Target, a DUF309 domain-containing protein from Kurthia: MHPMNHPAFVQFLTYFNGNQDFFECHEVLEDYWKEIAERERKHPLVGYIQLATGLYHWRRGNSRGAKTLLVRSHALLHAARTTPFAEKIDYDDLLHQIEQTRLAITEGARFETFSIGITDHLLKEMVQNEIEQLPVIDPDYLLNKHCLRDRTEVIEARELALATKQR
Starting binder, a 77-residue minibinder: SVLTAEELADKLEDAEEEGREKGLSDDEIAKRMLEILESAMADAEAKGEAAPQFDFDASKYSGGQVINYMRMYILLL

Modelled complex:
């Protein structure tokens, strides 16, 4: 299976593009990373994890932490541009958007997001279908999600979502 | 000696992973992770070095909520 077709990566794109649930982006990709590349801290998945986590911290007002994570994310993803983890998305635009976000943080801009362009038509369709099924989430819940969910609930919700996903 | 950021991150990740393998509750896992962080902060202070900053009031949250924050926090190290 192509690594960008893995259910965890599909879920990452769904959360990132669909409802900006960066906490869940972190969770699904960290589990994927530990499954295939445990403790490989320069693995391409770490670059995607750092991106989502950086945006999470930026939204919560930690601009310094967010900037640090986006710098690390850009370095890892730039190095990964010839790997399978770059093949099914508009990777040049992704790298550009990460740099523009880092600059926006440095300039004190208000929190803003971007979408990851998907170039593979099957992946794009899968993600679009999943986005259409996402619940409407209170912005305060997204901001404070780490404080509002129990660890057991996170694990159980992820397992249920994977089991019931439209494919 | 004072742990590097990577060593501290590894120890925090190990504590969650080992706790789950042993079937520990979220409260027990969170307590172990907080003890690791508190020890690293105390060691850095004792040696006159910059301590990791941790601005989360764990006493207000369940163990699972503490673990959730710790997983996001590790990347800031």
């Amino acid at each position: 299976m192509h690594p960008m077709n893995h259910p965890a990566f599909v879920q990452f794109l769904t959360y990132f593009n669909g409802n900006q649930d960066f906490f869940e982006c972190h969770e699904v990709l960290e589990d994927y990373w530990k499954e295939i590349a445990e403790r490989e801290r320069k693995h391409p998945l770490v670059g995607y994890i750092q991106l989502a986590t950086g945006l999470y911290h930026w939204r919560r007002g930690n601009s310094r932490g967010a900037k640090t994570l986006l710098v690390r994310s850009h370095a890892l993803l730039h190095a990964a541009r010839t790997t399978p983890f770059a093949e099914k998305i508009d990777y040049d635009d992704l790298l550009h958007q990460i740099e523009q976000t880092r600059l926006a943080i440095t300039e004190g801009a208000r929190f803003e997001t971007f979408s990851i362009g998907i170039t593979d038509h099957l992946l794009k369709e899968m993600v679009q279908n999943e986005i259409e099924q996402l619940p409407v989430i209170d912005p305060d819940y997204l901001l404070n999600k780490h404080c509002l969910r129990d660890r057991t609930e996170v694990i159980e919700a992820r397992e249920l979502a994977l089991a019931t996903k439209q494919r | 000696s004072v742990l590097t950021a990577e060593e501290l991150a590894d120890k925090l990740e190990d504590a969650e992973e080992e706790g789950r393998e042993k079937g520990l509750s979220d409260d027990e896992i969170a307590k172990r992770m907080l003890e690791i962080l508190e020890s690293a902060m105390a060691d850095a202070e004792a040696k006159g070095e910059a301590a990791p900053q941790f601005d989360f009031d764990a006493s207000k949250y369940s163990g699972g909520q503490v673990i959730n924050y710790m997983r996001m926090y590790i990347l800031l190290l």
All structures and binding effects below are computed from models, and none has been tested by experiment.

### R20Q and R71T

Problem: Arg20 on binder helix 1 sits near target Arg151, a like charge. Arg71 on helix 3 forms salt bridges with target Glu27, Glu30 and Asp31. What happens when R20Q and R71T remove both positive charges?

Solution: The variant scores far below the starting design, which remains the running best. The model no longer places the binder confidently, so there are no new contacts to read. Losing Arg71's charge opposite three acids may be the larger cost, but the two mutations are not separated.

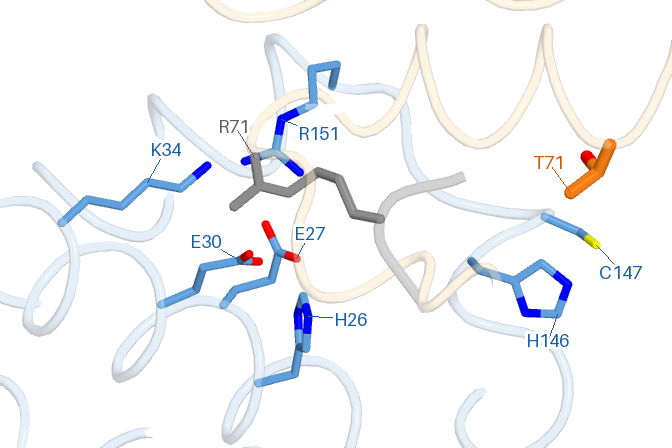
R71T laid onto the earlier design's pose, near target His26, Glu27, Glu30, Lys34, His146, Cys147 and Arg151 (old side chain gray, new one orange, target residues blue). Dashes in these pictures mark polar contacts in a single prediction; a bond that most other predictions lack is treated as absent in the text.

### E13D, D26G and Y69F

Problem: Glu13 on helix 1 pairs with target Arg39 and Arg41 but lies close to Glu30. Asp26 on helix 2 sits near target Asp150, and Tyr69 on helix 3 rests against His146. How do E13D, D26G and Y69F fare together?

Solution: They are predicted to be strongly deleterious, and none is kept. The binding pose becomes uncertain. The old contacts don't explain so large a drop: E13D keeps its charge, Y69F keeps its ring, and D26G removes a like charge.

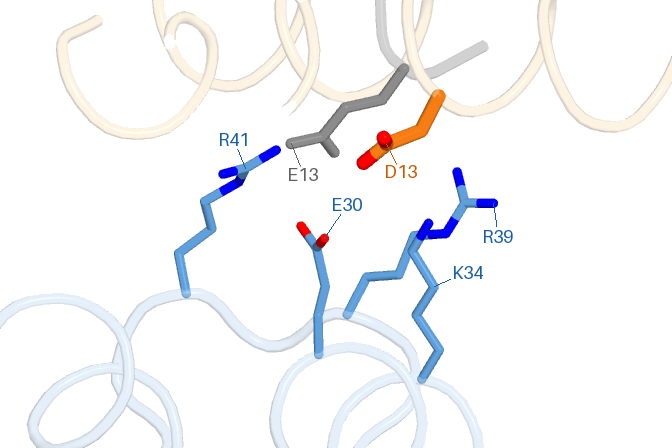
E13D beside target Glu30, Lys34, Arg39 and Arg41.

### D10E

Problem: Asp10 on helix 1 forms salt bridges with target Arg39 and Arg41. Does a longer acid, D10E, change the prediction?

Solution: The predicted effect is positive, and Glu10 enters the running best. The contacts don't show why, since Glu10 only grazes Arg41 in the new model. The negative charge facing the two arginines is at least preserved.

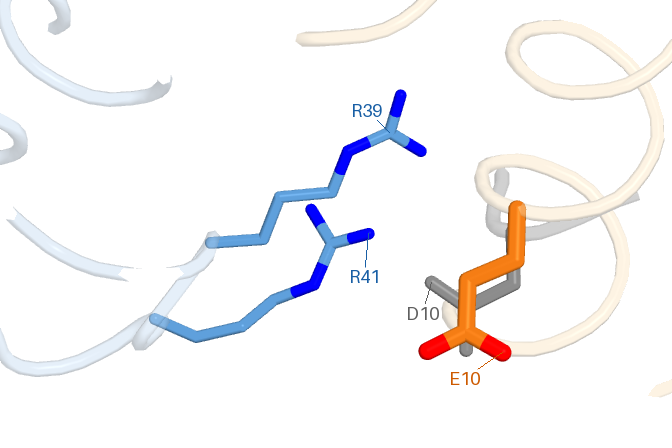
D10E beside target Arg39 and Arg41.

### E16A, D26E, Y61I and M72R

Problem: In the running best, Glu16 on helix 1 pairs with target Arg151, Asp26 lies near Asp150, and Tyr61, in a loop, has no steady contact. Met72 on helix 3 is buried against Phe23, His26, Thr53 and Tyr56. What do E16A, D26E, Y61I and M72R do?

Solution: This variant underperforms in silico by a wide margin, so the running best is unchanged. No reliable pose survives. M72R puts a charge where a greasy side chain was packed, a plausible cause, though four mutations share the result.

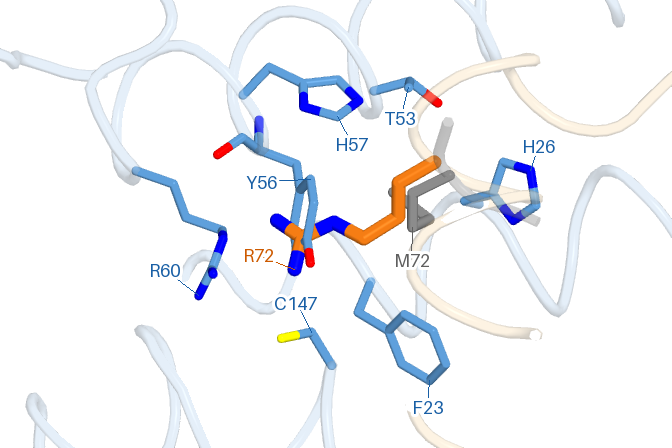
M72R laid onto the earlier design's pose, near target Phe23, His26, Thr53, Tyr56, His57, Arg60 and Cys147.

### E10R, Y61W and Y69L

Problem: Glu10 lightly touches target Arg41, Tyr61 still has no steady contact, and Tyr69 brushes Tyr56 and His57. Can E10R, Y61W and Y69L improve on that?

Solution: Far from it: the set scores well below the running best and is dropped. The model loses confidence in the pose. E10R may contribute by placing a positive charge near Arg39 and Arg41, but nothing here isolates it.

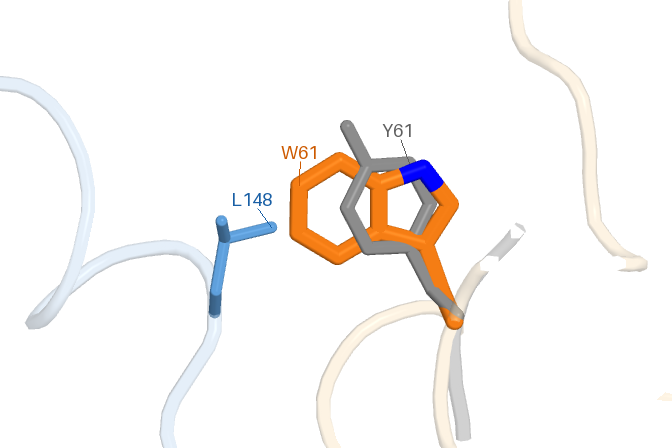
Y61W laid onto the earlier design's pose, with target Leu148.

### E13F

Problem: Glu13 pairs with target Arg41 while lying near the like-charged Glu30. What if E13F trades the charge for an aromatic ring?

Solution: The mutation is predicted to be deleterious, and Glu13 stays. Phe13 does pack against target Glu30, Trp33, Lys34 and Arg39. However, the salt bridge goes, binder Leu75 loses Thr53 and Leu69, and Leu76 leaves His57 for Thr68. The new packing may not repay those losses.

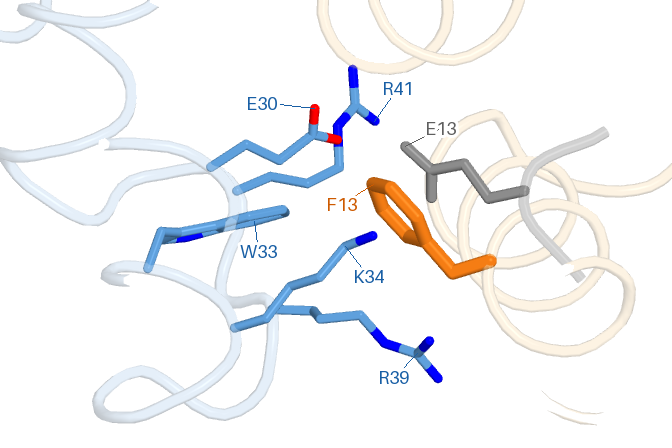
E13F beside target Glu30, Trp33, Lys34, Arg39 and Arg41.

### E13K, D26R and L77A

Problem: Glu13 pairs with target Arg41, Asp26 sits near Asp150, and Leu77, at the chain's end, lightly touches Arg72. What follows from E13K, D26R and L77A?

Solution: The predicted effect is strongly negative, and the running best stands. The pose is no longer confident. D26R should suit Asp150 on charge alone, so the fall probably comes from elsewhere. E13K, which gives up the negative charge facing Arg41, is one candidate.

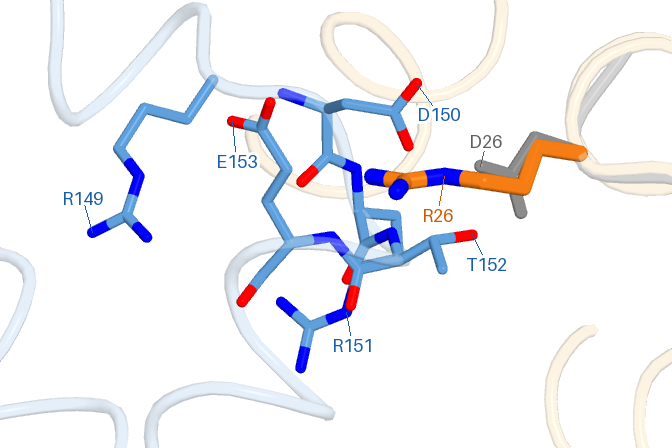
D26R laid onto the earlier design's pose, near target Arg149, Asp150, Arg151, Thr152 and Glu153.

### Q53H and L75F

Problem: Gln53 lies in a loop without steady contact. Leu75 on helix 3 packs against target Ile49, Thr53 and Leu69. Does a larger side chain, L75F, help when paired with Q53H?

Solution: The pair scores below the running best and is set aside. Phe75 reaches target His26, Trp33 and Val46 and keeps Ile49, but leaves Thr53 and Leu69. Met72's backbone hydrogen bond to His57 also disappears. His53 touches nothing steadily, and the contacts don't settle which change matters.

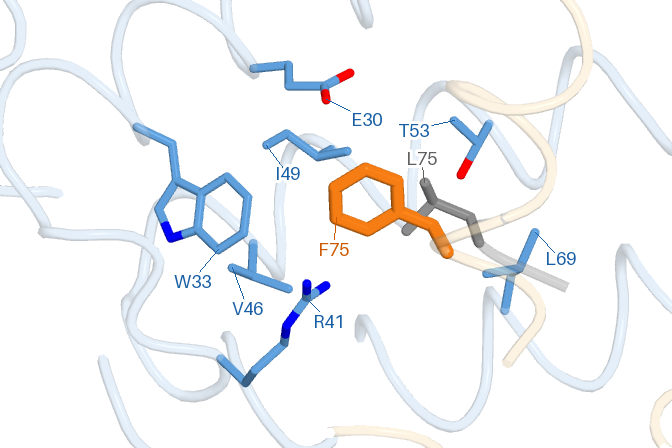
L75F beside target Glu30, Trp33, Arg41, Val46, Ile49, Thr53 and Leu69.

### E13F, A50P, L75F and L76Q

Problem: Glu13 and Leu75 are as before, Ala50 is a loop residue without steady contact, and Leu76 on helix 3 packs against target His57, Gly65 and Leu69. What is the result of E13F, A50P, L75F and L76Q together?

Solution: This variant outperforms the running best in silico, and all four mutations carry forward. Phe13 and Phe75 now both pack on target Trp33, and Phe75 also covers Val46 and Ile49. Gln76 keeps Leu69 and gains a backbone hydrogen bond to Arg72. Since E13F alone and L75F with Q53H both score worse, the aromatic pair may work best together, though A50P and L76Q also differ.

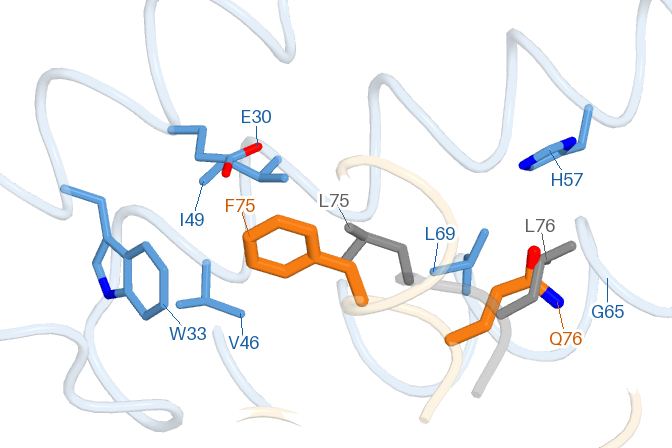
L75F and L76Q beside target Glu30, Trp33, Val46, Ile49, His57, Gly65 and Leu69.

### S1Q and E6D

Problem: Ser1 is at the free start of the chain. Glu6 on helix 1 rests against target Arg41 without a salt bridge in the current model. What do S1Q and E6D change?

Solution: Together they are predicted to be beneficial, and both join the running best. Asp6 forms a salt bridge with Arg41, which Ala9 and the backbone of Leu77 also now contact. This charge pairing may help, even though Glu16 loses its salt bridge with Lys34. Gln1 makes no steady contact.

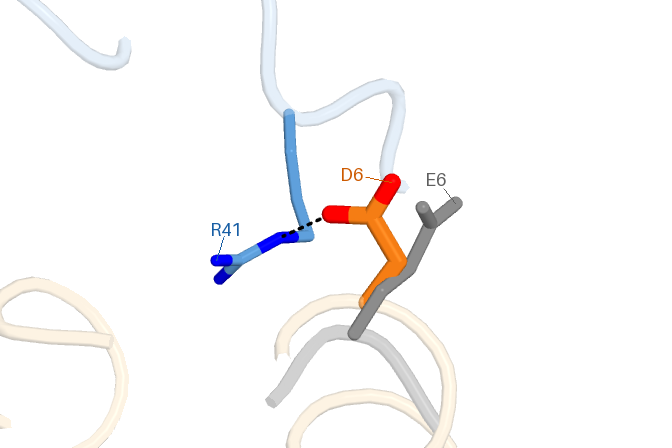
E6D beside target Arg41.

### Q65E, F75V and Q76L

Problem: On helix 3, the Gln65 side chain hydrogen-bonds to the backbone of target Cys147, Phe75 packs around Trp33, and Gln76 sits on Leu69. How do Q65E, F75V and Q76L compare?

Solution: They score far below the running best, which is retained. The pose shifts. Glu65 loses the hydrogen bond, and Val75 loses Trp33, His26, Glu30 and Val46, while Leu76 adds His57 and Gly65. The smaller, non-aromatic Val75 may leave the Trp33 area poorly filled, but the mutations are not separated.

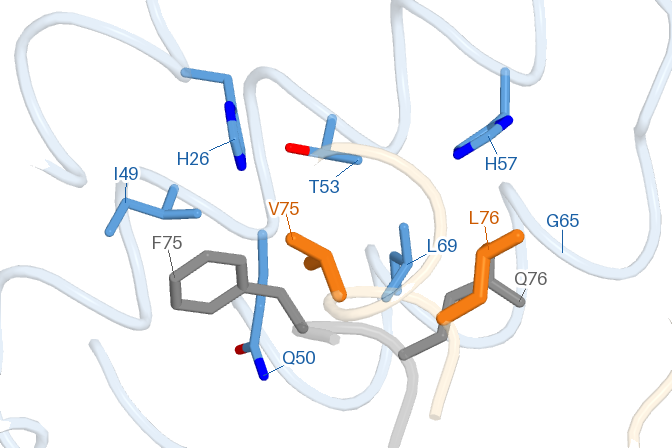
F75V and Q76L beside target His26, Ile49, Gln50, Thr53, His57, Gly65 and Leu69.

### F13D, E21K, D26N and K47A

Problem: Phe13 packs on target Trp33, Lys34 and Arg39, and Asp26 grazes Arg151. Glu21 and Lys47, on helices 1 and 2, touch nothing steadily. What do F13D, E21K, D26N and K47A bring?

Solution: The variant underperforms in silico, and Phe13 stays. Asp13 gains salt bridges with Lys34 and Arg39 but gives up Trp33 and comes near Glu30. Asn26 adds a hydrogen bond to Thr152; the other two remain without contact. Losing the ring on Trp33 is a possible reason.

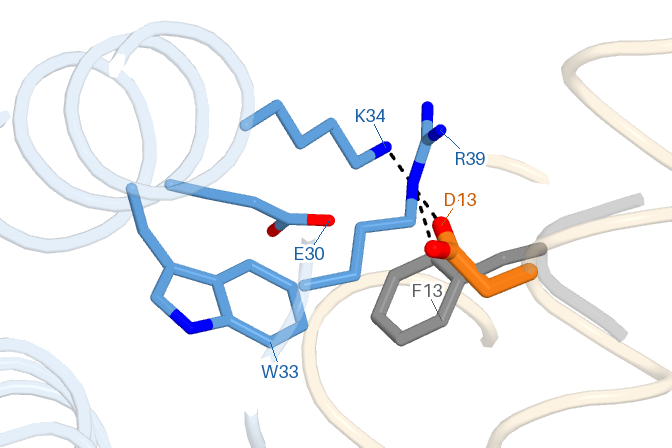
F13D beside target Glu30, Trp33, Lys34 and Arg39.

### F75M

Problem: Phe75 packs against target His26, Glu30, Trp33, Val46 and Ile49. Is another greasy side chain, F75M, as good?

Solution: No, it is predicted to be deleterious, and this time one mutation accounts for the change. Met75 keeps Trp33, Ile49 and the backbone hydrogen bond to Gln50, but loses His26, Glu30 and Val46. An aromatic ring seems to fill this site better, so Phe75 remains.

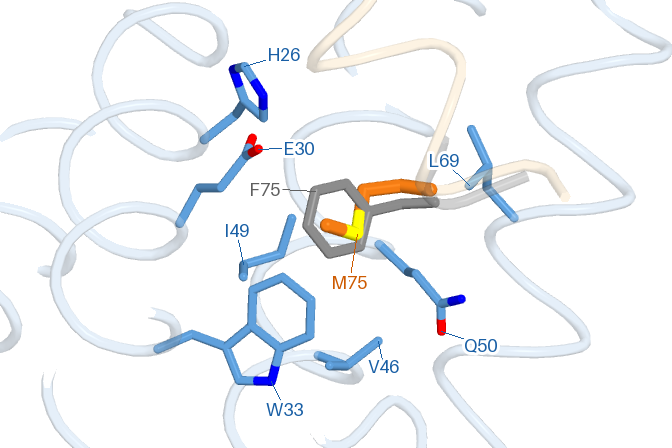
F75M beside target His26, Glu30, Trp33, Val46, Ile49, Gln50 and Leu69.

### Q65A, N68D, R71F and F75P

Problem: Four helix 3 residues change. Gln65 bonds to the backbone of target Cys147, Asn68 to Arg151 and the backbones of His146 and Arg149, Arg71 pairs with Glu27, Glu30 and Asp31, and Phe75 packs near Trp33. What do Q65A, N68D, R71F and F75P do?

Solution: The predicted effect is strongly negative, and nothing is kept. The model finds no trustworthy pose. R71F removes the positive charge that meets three target acids, a likely contributor among several.

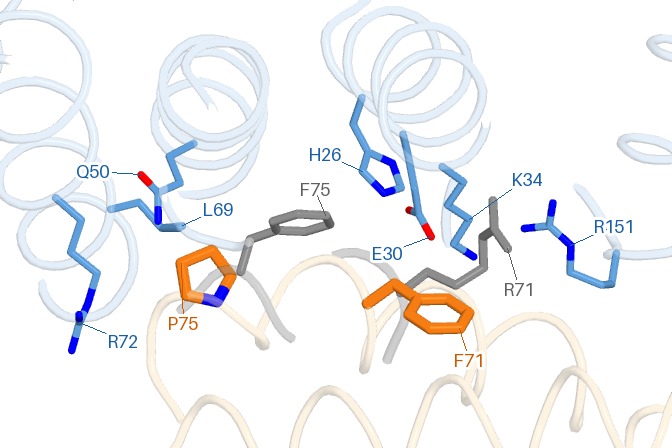
F75P and R71F laid onto the earlier design's pose, near target His26, Glu30, Lys34, Gln50, Leu69, Arg72 and Arg151.

### D55Q, Y69H, F75H and L77P

Problem: Asp55, in a loop, pairs with target Arg64. Tyr69 packs on His57 and His146, Phe75 sits by Trp33, and Leu77's backbone bonds to Arg41. Where do D55Q, Y69H, F75H and L77P lead?

Solution: To a score far below the running best, which is unchanged. Confidence in the pose is lost again. F75H makes a greasy site more polar, which may hurt, but the four effects can't be told apart.

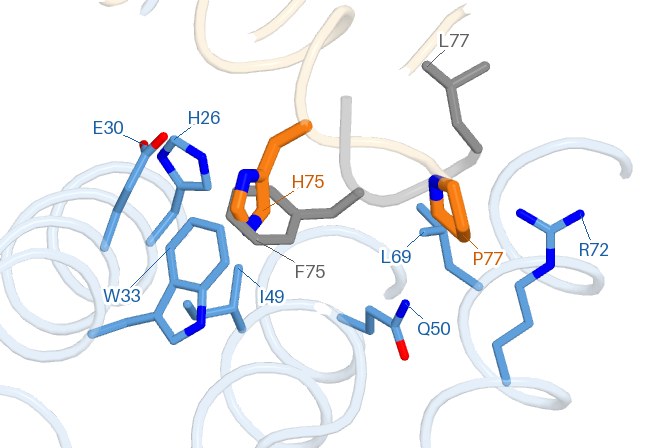
F75H and L77P beside target His26, Glu30, Trp33, Ile49, Gln50, Leu69 and Arg72.

### E10K, R20L, F56N and I74V

Problem: Glu10 now pairs with target Arg39, Arg20 sits near Arg151, Phe56, in a loop, grazes His146, and Ile74's backbone bonds to Arg41. What do E10K, R20L, F56N and I74V do?

Solution: The variant scores below the running best and is rejected. Lys10 and Asn56 make no steady contact, Leu20 packs on Arg158, and Val74 keeps its backbone bond. Reversing the charge opposite Arg39 is a plausible cost, though not an isolated one.

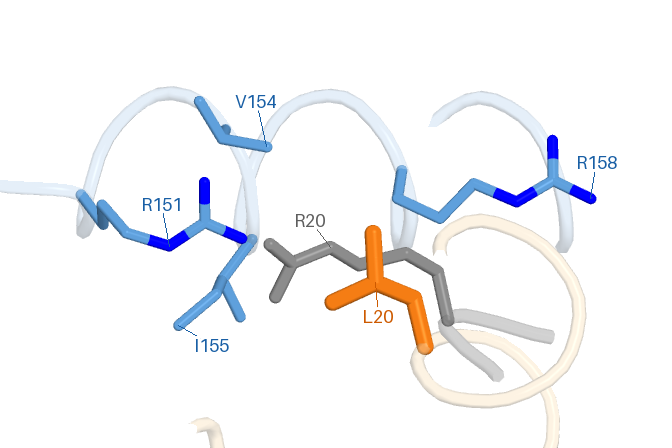
R20L beside target Arg151, Val154, Ile155 and Arg158.

### E45I, F56E and A58T

Problem: Phe56 only grazes target His146, while Glu45 on helix 2 and Ala58 in a loop have no steady contact. What do E45I, F56E and A58T offer?

Solution: They are predicted to be beneficial and become part of the running best. Glu56 forms a salt bridge with Arg60, and Tyr61 gains a hydrogen bond and packing on His146. The new charge pair may help, but Ile45 and Thr58, still without contact, arrive with it.

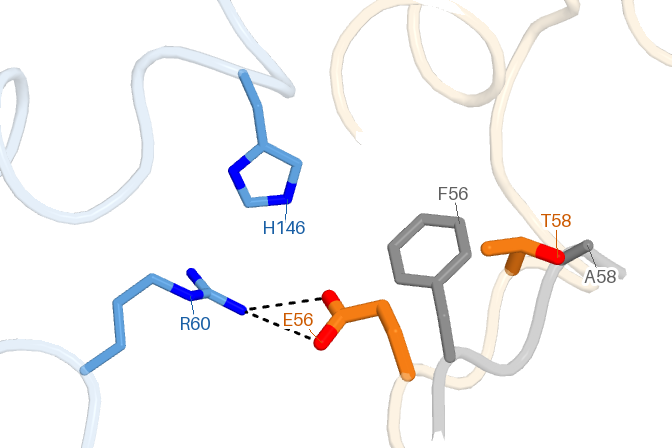
F56E and A58T beside target Arg60 and His146.

This last variant is the best design overall, predicted to be far better than the start: QVLTADELAEKLFDAEEEGREKGLSDDEIAKRMLEILESAMADAIAKGEPAPQFDEDTSKYSGGQVINYMRMYIFQL

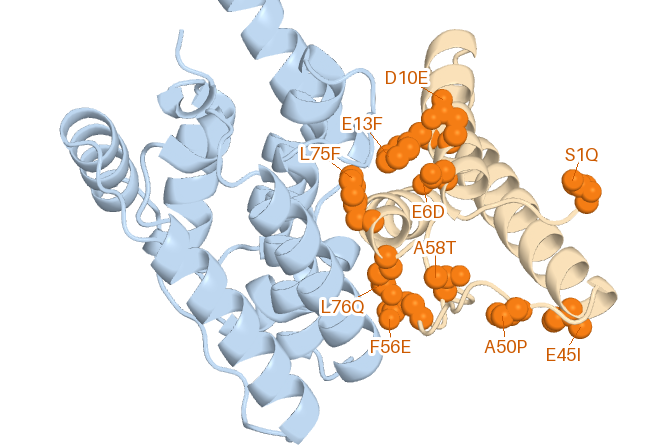
The whole final complex, with the target pale blue, the binder pale orange and the side chains that differ from the start shown as orange spheres.

### What this target wants from a binder

The predictions favor acids on helix 1 facing target Arg39 and Arg41, at positions 6, 10, 14 and 17. D10E alone supports Glu10, while Asp6 improves the score only alongside S1Q. Positive charges at position 10 appear only in losing sets.

Around target Trp33, the predictions favor Phe at 13 and 75 together. Met75 alone is worse, and sets with Val, Pro or His there fall far. Phe13 is not good in every setting, since it scores worse beside Leu75.

On helix 3, Arg71 meets target Glu27, Glu30 and Asp31, and Met72 fills a mostly greasy pocket. Gln65 and Asn68 offer polar side chains to the backbone near Cys147. Replacing any of these coincides with a large predicted loss, always in company with other mutations. In the loop, acids at 55 and 56 suit Arg64 and Arg60, with the same caveat.

The predictions advise against losing Arg71's charge, putting a charge at 72, or shrinking the aromatic at 75.